# Tuning a minibinder against AbiEi

The target is the bacterial abortive infection protein AbiEi.

Target sequence: MVNKPKTLQFPFPERKFIRTSKMIEQGYSYYMIHRFVKDGIIARINGNTFENLQYTMDENEFLYVDGYVEQGVVCLMSAAVYHGMSTFRPSQIDVAIPSKSKVSILPDWPSIGIFYFSDSRYQLGIERIPFEGGSCAIYDKEKSVCDLLTYRNKYGHEDCLAVLKNYLREEDRDINKLIRYAQQLRLYGILSKYLEVLL

Starting binder: NSRRKELKKYQERNSIIIKSIANKLLKKILRKNMKKIGRKFGIPKEEIEEILKMLEQGDPDLKKRVDELIDKYLEKLEQ

Co-folded model of the target and the binder:
Amino acid sequence: MVNKPKTLQFPFPERKFIRTSKMIEQGYSYYMIHRFVKDGIIARINGNTFENLQYTMDENEFLYVDGYVEQGVVCLMSAAVYHGMSTFRPSQIDVAIPSKSKVSILPDWPSIGIFYFSDSRYQLGIERIPFEGGSCAIYDKEKSVCDLLTYRNKYGHEDCLAVLKNYLREEDRDINKLIRYAQQLRLYGILSKYLEVLL
Amino acid sequence: NSRRKELKKYQERNSIIIKSIANKLLKKILRKNMKKIGRKFGIPKEEIEEILKMLEQGDPDLKKRVDELIDKYLEKLEQ
Repeated sequence: MVNKPKTLQFPFPERKFIRTSKMIEQGYSYYMIHRFVKDGIIARINGNTFENLQYTMDENEFLYVDGYVEQGVVCLMSAAVYHGMSTFRPSQIDVAIPSKSKVSILPDWPSIGIFYFSDSRYQLGIERIPFEGGSCAIYDKEKSVCDLLTYRNKYGHEDCLAVLKNYLREEDRDINKLIRYAQQLRLYGILSKYLEVLL
Repeated sequence: NSRRKELKKYQERNSIIIKSIANKLLKKILRKNMKKIGRKFGIPKEEIEEILKMLEQGDPDLKKRVDELIDKYLEKLEQ
């Protein structure tokens, strides 16, 4: 009998979603993970990730994005809303993944829209944001503005321009960073025209 | 007063630009804005040329001088 007389305790009670690899790193065997599933403590949501069924805090849509879409980065209008640069009310959370990635099975809630970014677009401006119960990757403010310039036909030119206007009024704005990102994304021409009008 | 409101908007825009003034594009925009302000609000060319010279030289007092100039003409628009 290799089990201790003490109860088997799940090691991540404060997290909404847990990767298999994280449990293995902490010394939990696949047998012990299977026991947590069988006992109704966790449930597998895909090949790499489990949901903590005993997590009782309020629902946070970003934790679901991170849990279900391993390489997902919140992008575009959803990132702009997160940063307070828009009051737009999207019907889904916009999530970027690398263009070579496959789409995982998505949750019933929240509604997630997948965008495939080229490597150079995907990798630029990622920030990992902590939340109660976990974290989620979200593009920074400058990257969100740049990506919206690219997708302005989808969201409407007026709504994307409003995001840029709101960004320019923020005290912590970094226009040099914004321009540098635009150059890397081949958006310098369009950004320059907007800045000449707005400034 | 619509003219005062317009000049105030230029002051706000210039403040944004000057915080990042090392950038070539923003220097170009500020230069254009100062010339436009001078024509629109009747600011003597000598005062505008002083600002443009400070911009070219990277003078650390650029923001202060621009704000002082615009404040002067904001007061004139109040009568």

Every structure and every change in binding here is a computer prediction, not a measurement.

## Round 1: L25N

Predicted binding under L25N is severely impaired. Leu25, in the binder's second helix, rests against the target's Ile179 and Ser192, whereas the asparagine variant has no reliable placement. Asparagine is similar in size but polar, so the likely cost is lost hydrophobic packing.

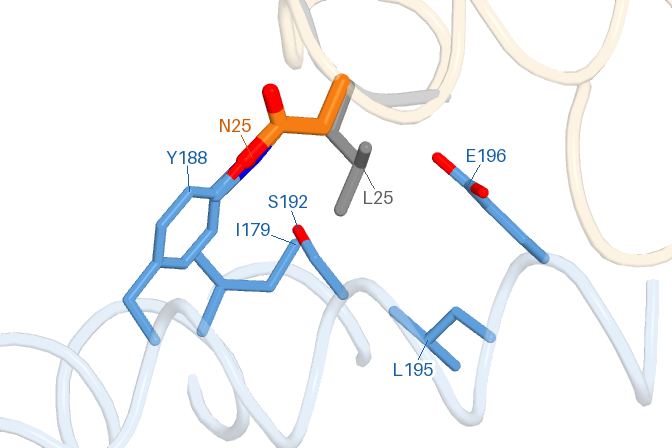
L25N near target Ile179 and Ser192, with the old side chain gray, the new one orange and target residues blue. Throughout, dashed lines are the polar contacts of just the one model drawn; the text goes by what most predictions agree on, which may be fewer bonds.

## Round 2: E12R, I16M, K19L, L25R

This variant looks like a far worse binder than the baseline in the model. Binder Glu12 forms a salt bridge with target Arg169, which an arginine would probably repel. Another charge replaces the hydrophobic Leu25. Both are plausible culprits, but the four mutations cannot be separated.

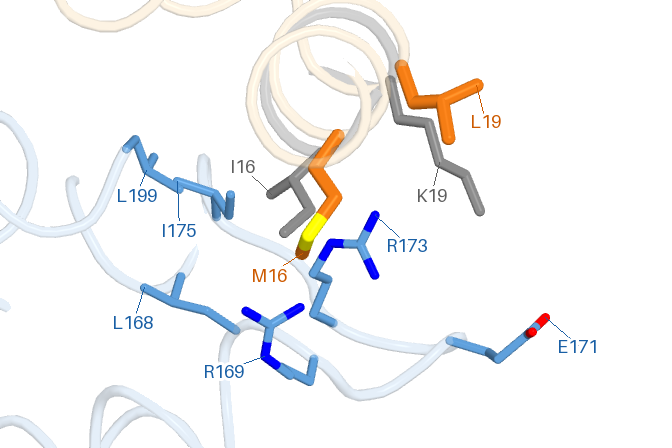
I16M and K19L, overlaid on the baseline pose, near target Arg173 and Leu199.

## Round 3: I29T

With I29T, the binder is expected to hold the target much more loosely. Its Ile29 nestles against target Leu195, Glu196 and Leu199. Smaller, more polar threonine probably covers this largely greasy patch poorly, and no convincing complex emerges.

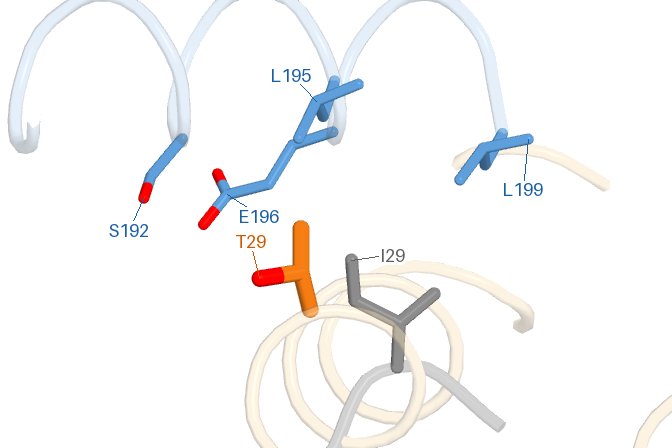
I29T beside target Leu195, Glu196 and Leu199.

## Round 4: R13K, K35R

Modelled binding under R13K and K35R is impaired. Arg13, in the binder's first helix, hydrogen-bonds to the backbone of target Leu198 and leans on Leu199, while binder Lys35 has no steady partner. Lysine at 13 keeps the charge but may lack the reach, though the variant's placement is too uncertain to tell.

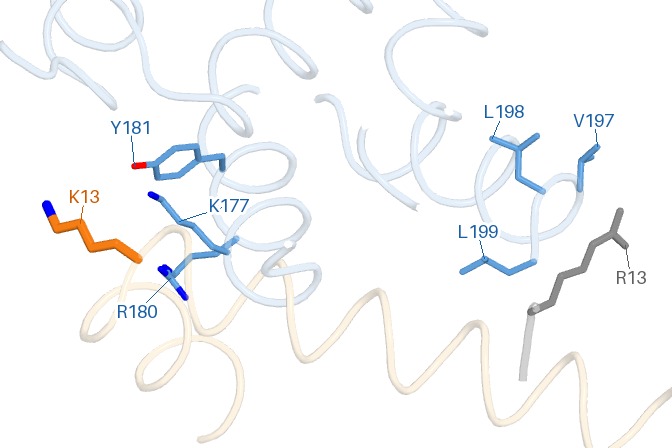
R13K, overlaid on the baseline pose, near target Leu198 and Leu199.

## Round 5: E12R, N23Y, L25P, L26V

This combination is predicted to be a far worse binder than the baseline. It reverses the charge facing target Arg169 and alters both leucines that cover target Ile175 and Ile179. Proline may also distort the binder's second helix.

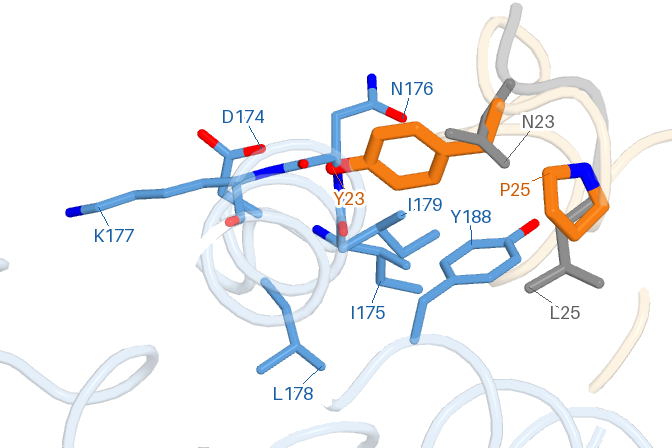
L25P and N23Y, overlaid on the baseline pose, near target Asn176 and Ile179.

## Round 6: R13T

With R13T alone, the binder is computed to bind more loosely, with no dependable pose. Threonine is probably too short to replace arginine's hydrogen bond to target Leu198 or its contact with Leu199.

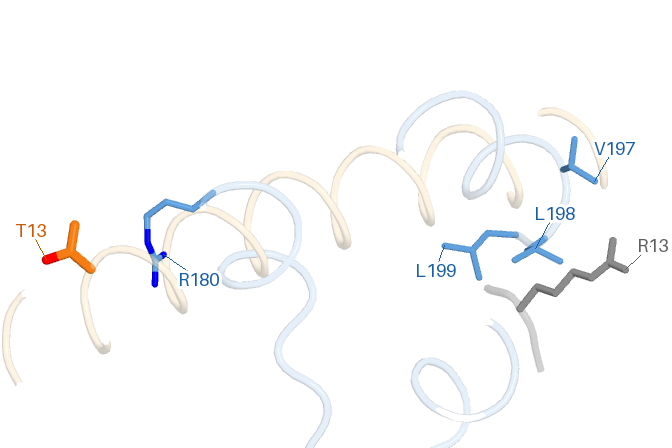
R13T, overlaid on the baseline pose, near target Leu198 and Leu199.

## Round 7: I16L, K19I, N23S, I29V

Predicted binding under these mutations is sharply impaired. I16L and I29V look conservative, but both original isoleucines touch target Leu199. Reshaping one and shortening the other may loosen that fit, although the other two mutations could also contribute.

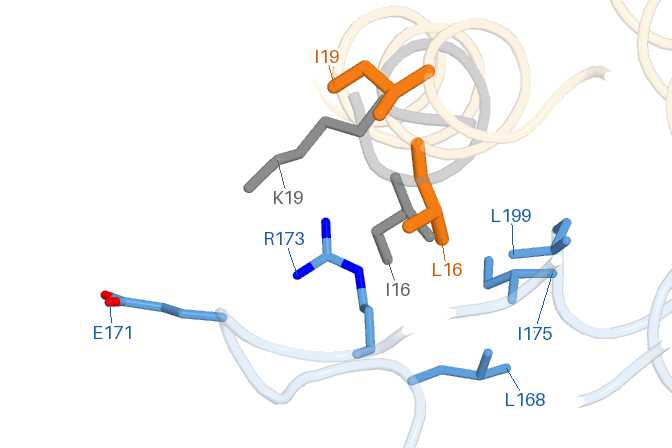
I16L and K19I near target Leu168, Arg173 and Leu199.

## Round 8: A22D

The A22D variant looks like a better binder than the baseline in the model. Ala22, in the loop between the binder's first two helices, makes no consistent contact, while aspartate just grazes target Asn176. A polar group may suit that neighbor, but so faint a touch hardly explains the gain. A22D joins the baseline.

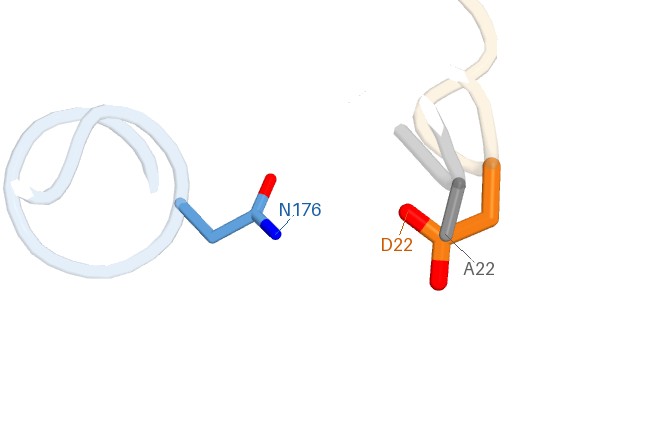
A22D beside target Asn176.

## Round 9: R13W, I16Q, N23Y, N33S

With these mutations, the binder's expected grip is far looser. Its Arg13 and Asn33 hydrogen-bond to the backbone of Leu198 and Leu199, the end of the target chain. Replacing both, while making position 16 polar, probably undermines that anchor.

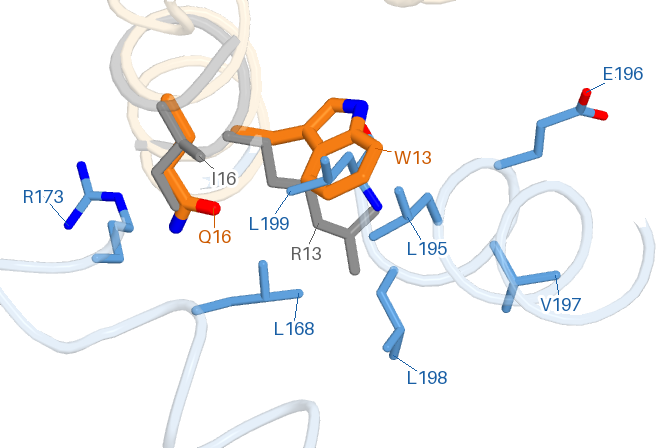
I16Q and R13W, overlaid on the baseline pose, near target Arg173, Leu198 and Leu199.

## Round 10: D22A, L25I

Computed binding under D22A and L25I is greatly impaired. The binder's loop loses its light touch on target Asn176, and the pose shifts. Binder Leu25 contacts target Ser192 in the baseline, whereas isoleucine also meets Tyr188 and Glu196. Extra contacts need not mean a better fit, though undoing A22D probably contributes to the loss.

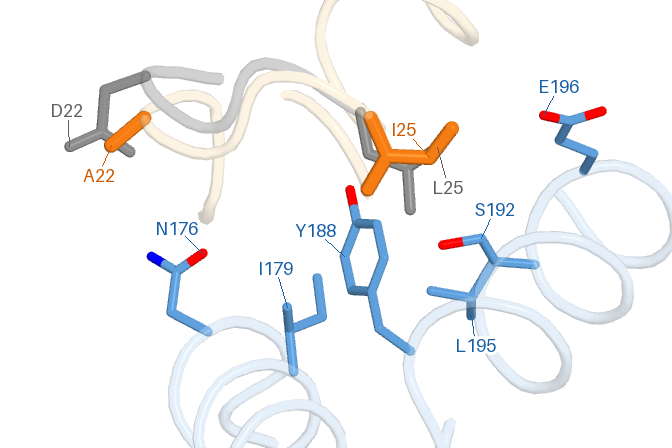
L25I and D22A near target Asn176, Tyr188, Ser192 and Glu196.

## Round 11: S20E, N23H, L25I, N33I

This variant is modelled as a much worse binder than the baseline, with no trustworthy placement. An isoleucine side chain at 33 cannot hydrogen-bond to the backbone of target Leu199. L25I is again a suspect, but again not alone.

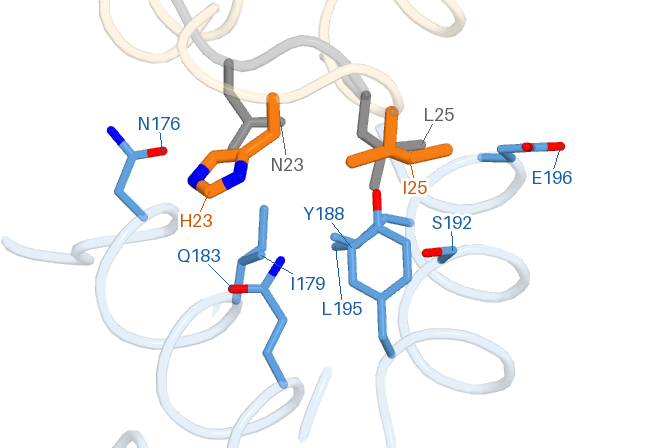
L25I and N23H near target Asn176, Ile179 and Ser192.

## Round 12: K35R

With K35R, the binder is predicted to bind about as before. Neither side chain steadily touches the target, and the baseline keeps lysine. This points to R13K as the source of the loss in round 4.

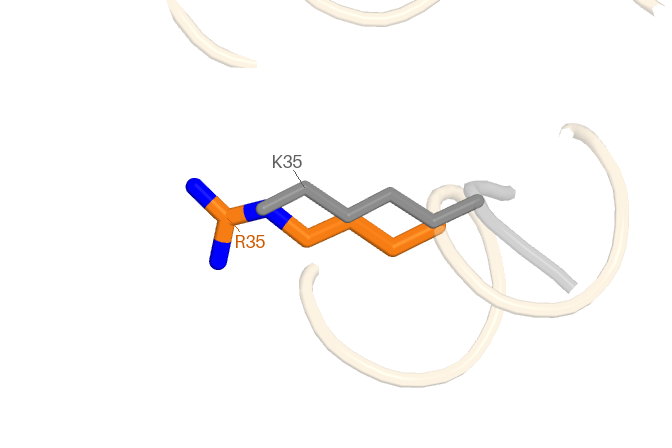
K35R, with no target residue close enough to draw.

## Round 13: L25E, K32N

Expected binding under L25E and K32N is badly impaired. Binder Lys32 forms a salt bridge with target Glu196. The pair removes that positive charge and puts a negative one nearby in place of leucine, plausibly harming both attraction and packing.

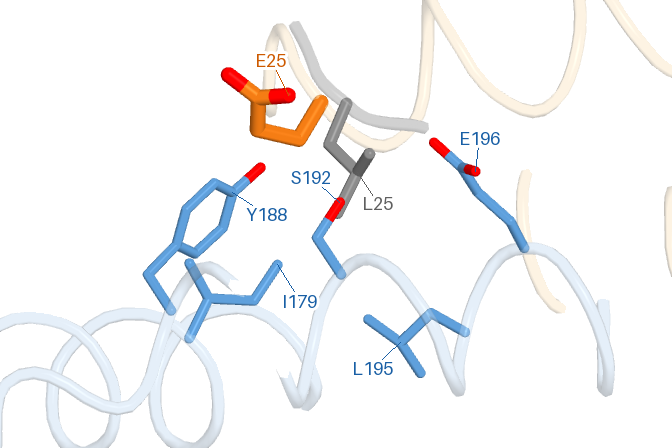
L25E near target Ser192, Leu195 and Glu196.

## Round 14: I16F, D22S, L26G, N33L

This variant looks far worse than the baseline in the prediction. Glycine removes the side chain resting on target Ile175 and may weaken the binder's helix. The changes at 16 and 33 probably disturb the hold on target Leu199, and the binder's helpful Asp22 is gone too.

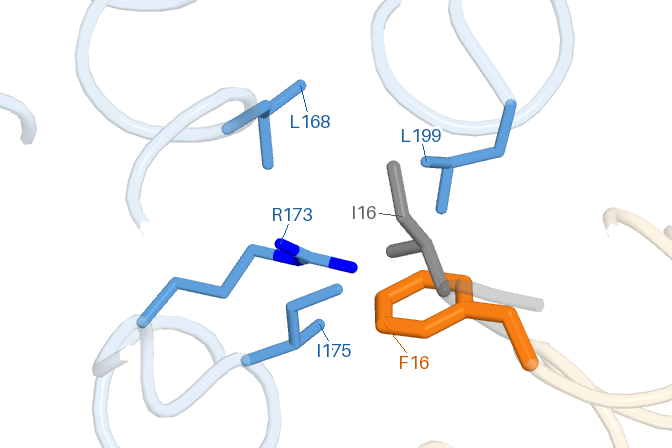
I16F near target Leu168, Arg173, Ile175 and Leu199.

## Round 15: R13L, I16W

With R13L and I16W, the modelled binder holds on much more loosely and finds no clear pose. Leucine cannot supply arginine's hydrogen bond to target Leu198, and tryptophan may be too bulky beside target Arg173 and Leu199.

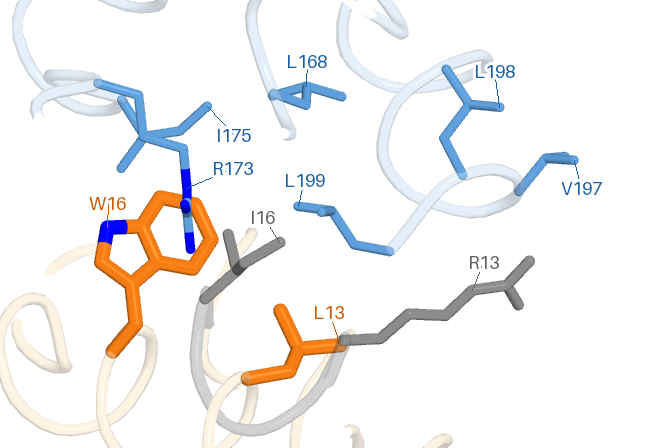
I16W and R13L near target Arg173, Leu198 and Leu199.

## Round 16: I18T, K19D, S20N, K32R

Predicted binding under these mutations is improved. Binder Lys19 sits close to the similarly charged target Arg173, and aspartate turns that likely repulsion into a salt bridge. Binder Ser20 only brushes target Ile175 and Asn176, whereas Asn20 makes a backbone hydrogen bond to Asn176.

At 32, arginine trades the salt bridge with target Glu196 for a hydrogen bond to its backbone. Binder Ile16 gains contact with target Leu168, while position 18 stays off the interface. The charge reversal is an appealing explanation, but it is not tested alone. All four mutations enter the baseline.

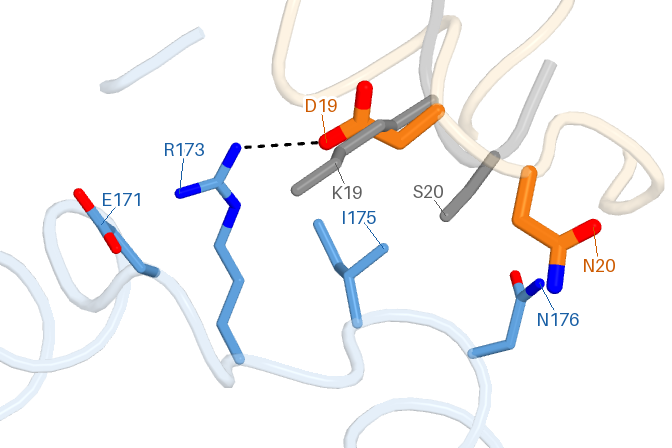
K19D and S20N near target Arg173, Ile175 and Asn176.

## Round 17: N23I, L26F

This variant is computed to be a better binder than the baseline. In the binder's loop, Asn23 touches target Ile179, while isoleucine covers both Ile175 and Ile179. Phenylalanine at 26 keeps leucine's contact with target Ile175 and exchanges Ile179 for Leu199.

Binder Asn20 also settles against target Ile175, while binder Ile29 loses target Leu195. Together, the two mutations probably cover the hydrophobic surface better, and both carry forward.

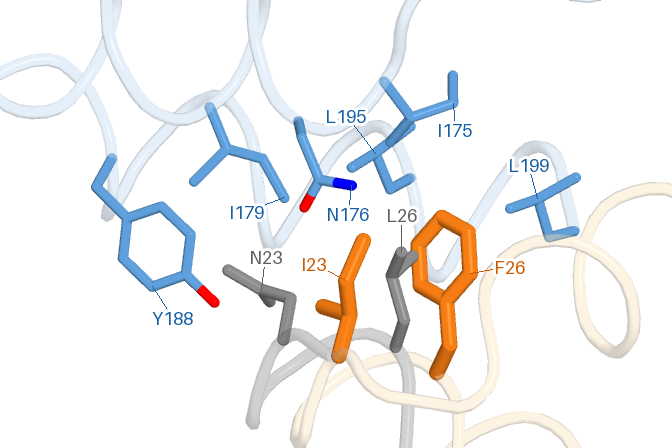
L26F and N23I near target Ile175, Ile179 and Leu199.

## Round 18: E12F, D22N

With E12F and D22N, the binder is expected to bind much as before. Phenylalanine lies against target Arg169 in place of the salt bridge, and Asn22 skims target Asn176 as aspartate does. Binder Phe26 gains target Leu195, but Asp19 loses its bridge to target Arg173. The gains and losses may cancel, and the baseline stays.

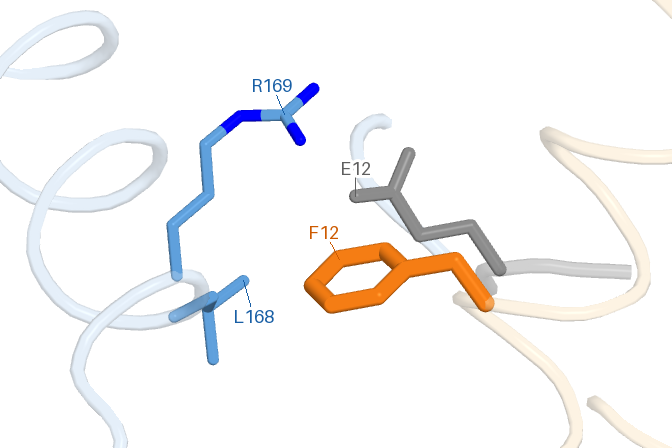
E12F beside target Leu168 and Arg169.

## The resulting design

The best design comes from round 17 and carries I18T, K19D, S20N, A22D, N23I, L26F and K32R. It is predicted to bind far better than the start, with a confidently modelled interface.

Final binder: NSRRKELKKYQERNSIITDNIDIKLFKKILRRNMKKIGRKFGIPKEEIEEILKMLEQGDPDLKKRVDELIDKYLEKLEQ

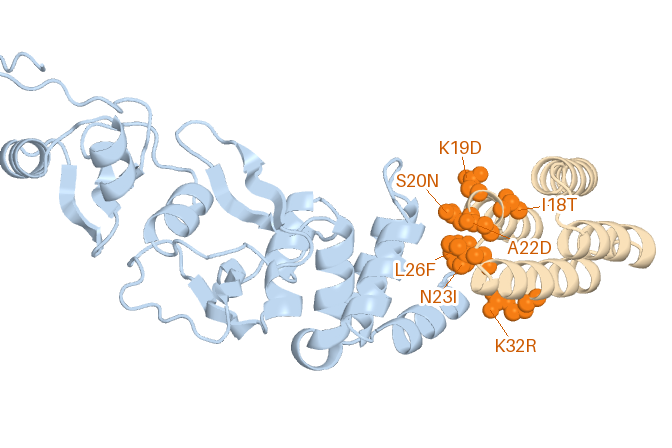
The final complex, with the target pale blue, the binder pale orange and side chains that differ from the start as orange spheres.

## What AbiEi wants from a binder

The predictions favor hydrophobic cover for two neighboring spots. Binder Ile16, Ile17, Phe26 and Ile29 surround target Leu199, while binder Ile23 covers target Ile175 and Ile179. Leucine at 25 and isoleucine at 29 look especially important, since a single polar replacement at either causes a large predicted loss.

Around that core, the model favors hydrogen bonds to the target's backbone from Arg13, Arg32 and Asn33. It also pairs binder Glu12, Asp19 and Lys28 with target Arg169, Arg173 and Glu196, respectively, though packing may compensate for the first two bridges. In the binder's loop, aspartate is preferred to alanine at 22.

The predictions argue against shortening Arg13 or making the core polar. More tentatively, since these changes only come in combinations, they also discourage replacing Ile16 or Asn33 and placing positive charges opposite the target's arginines.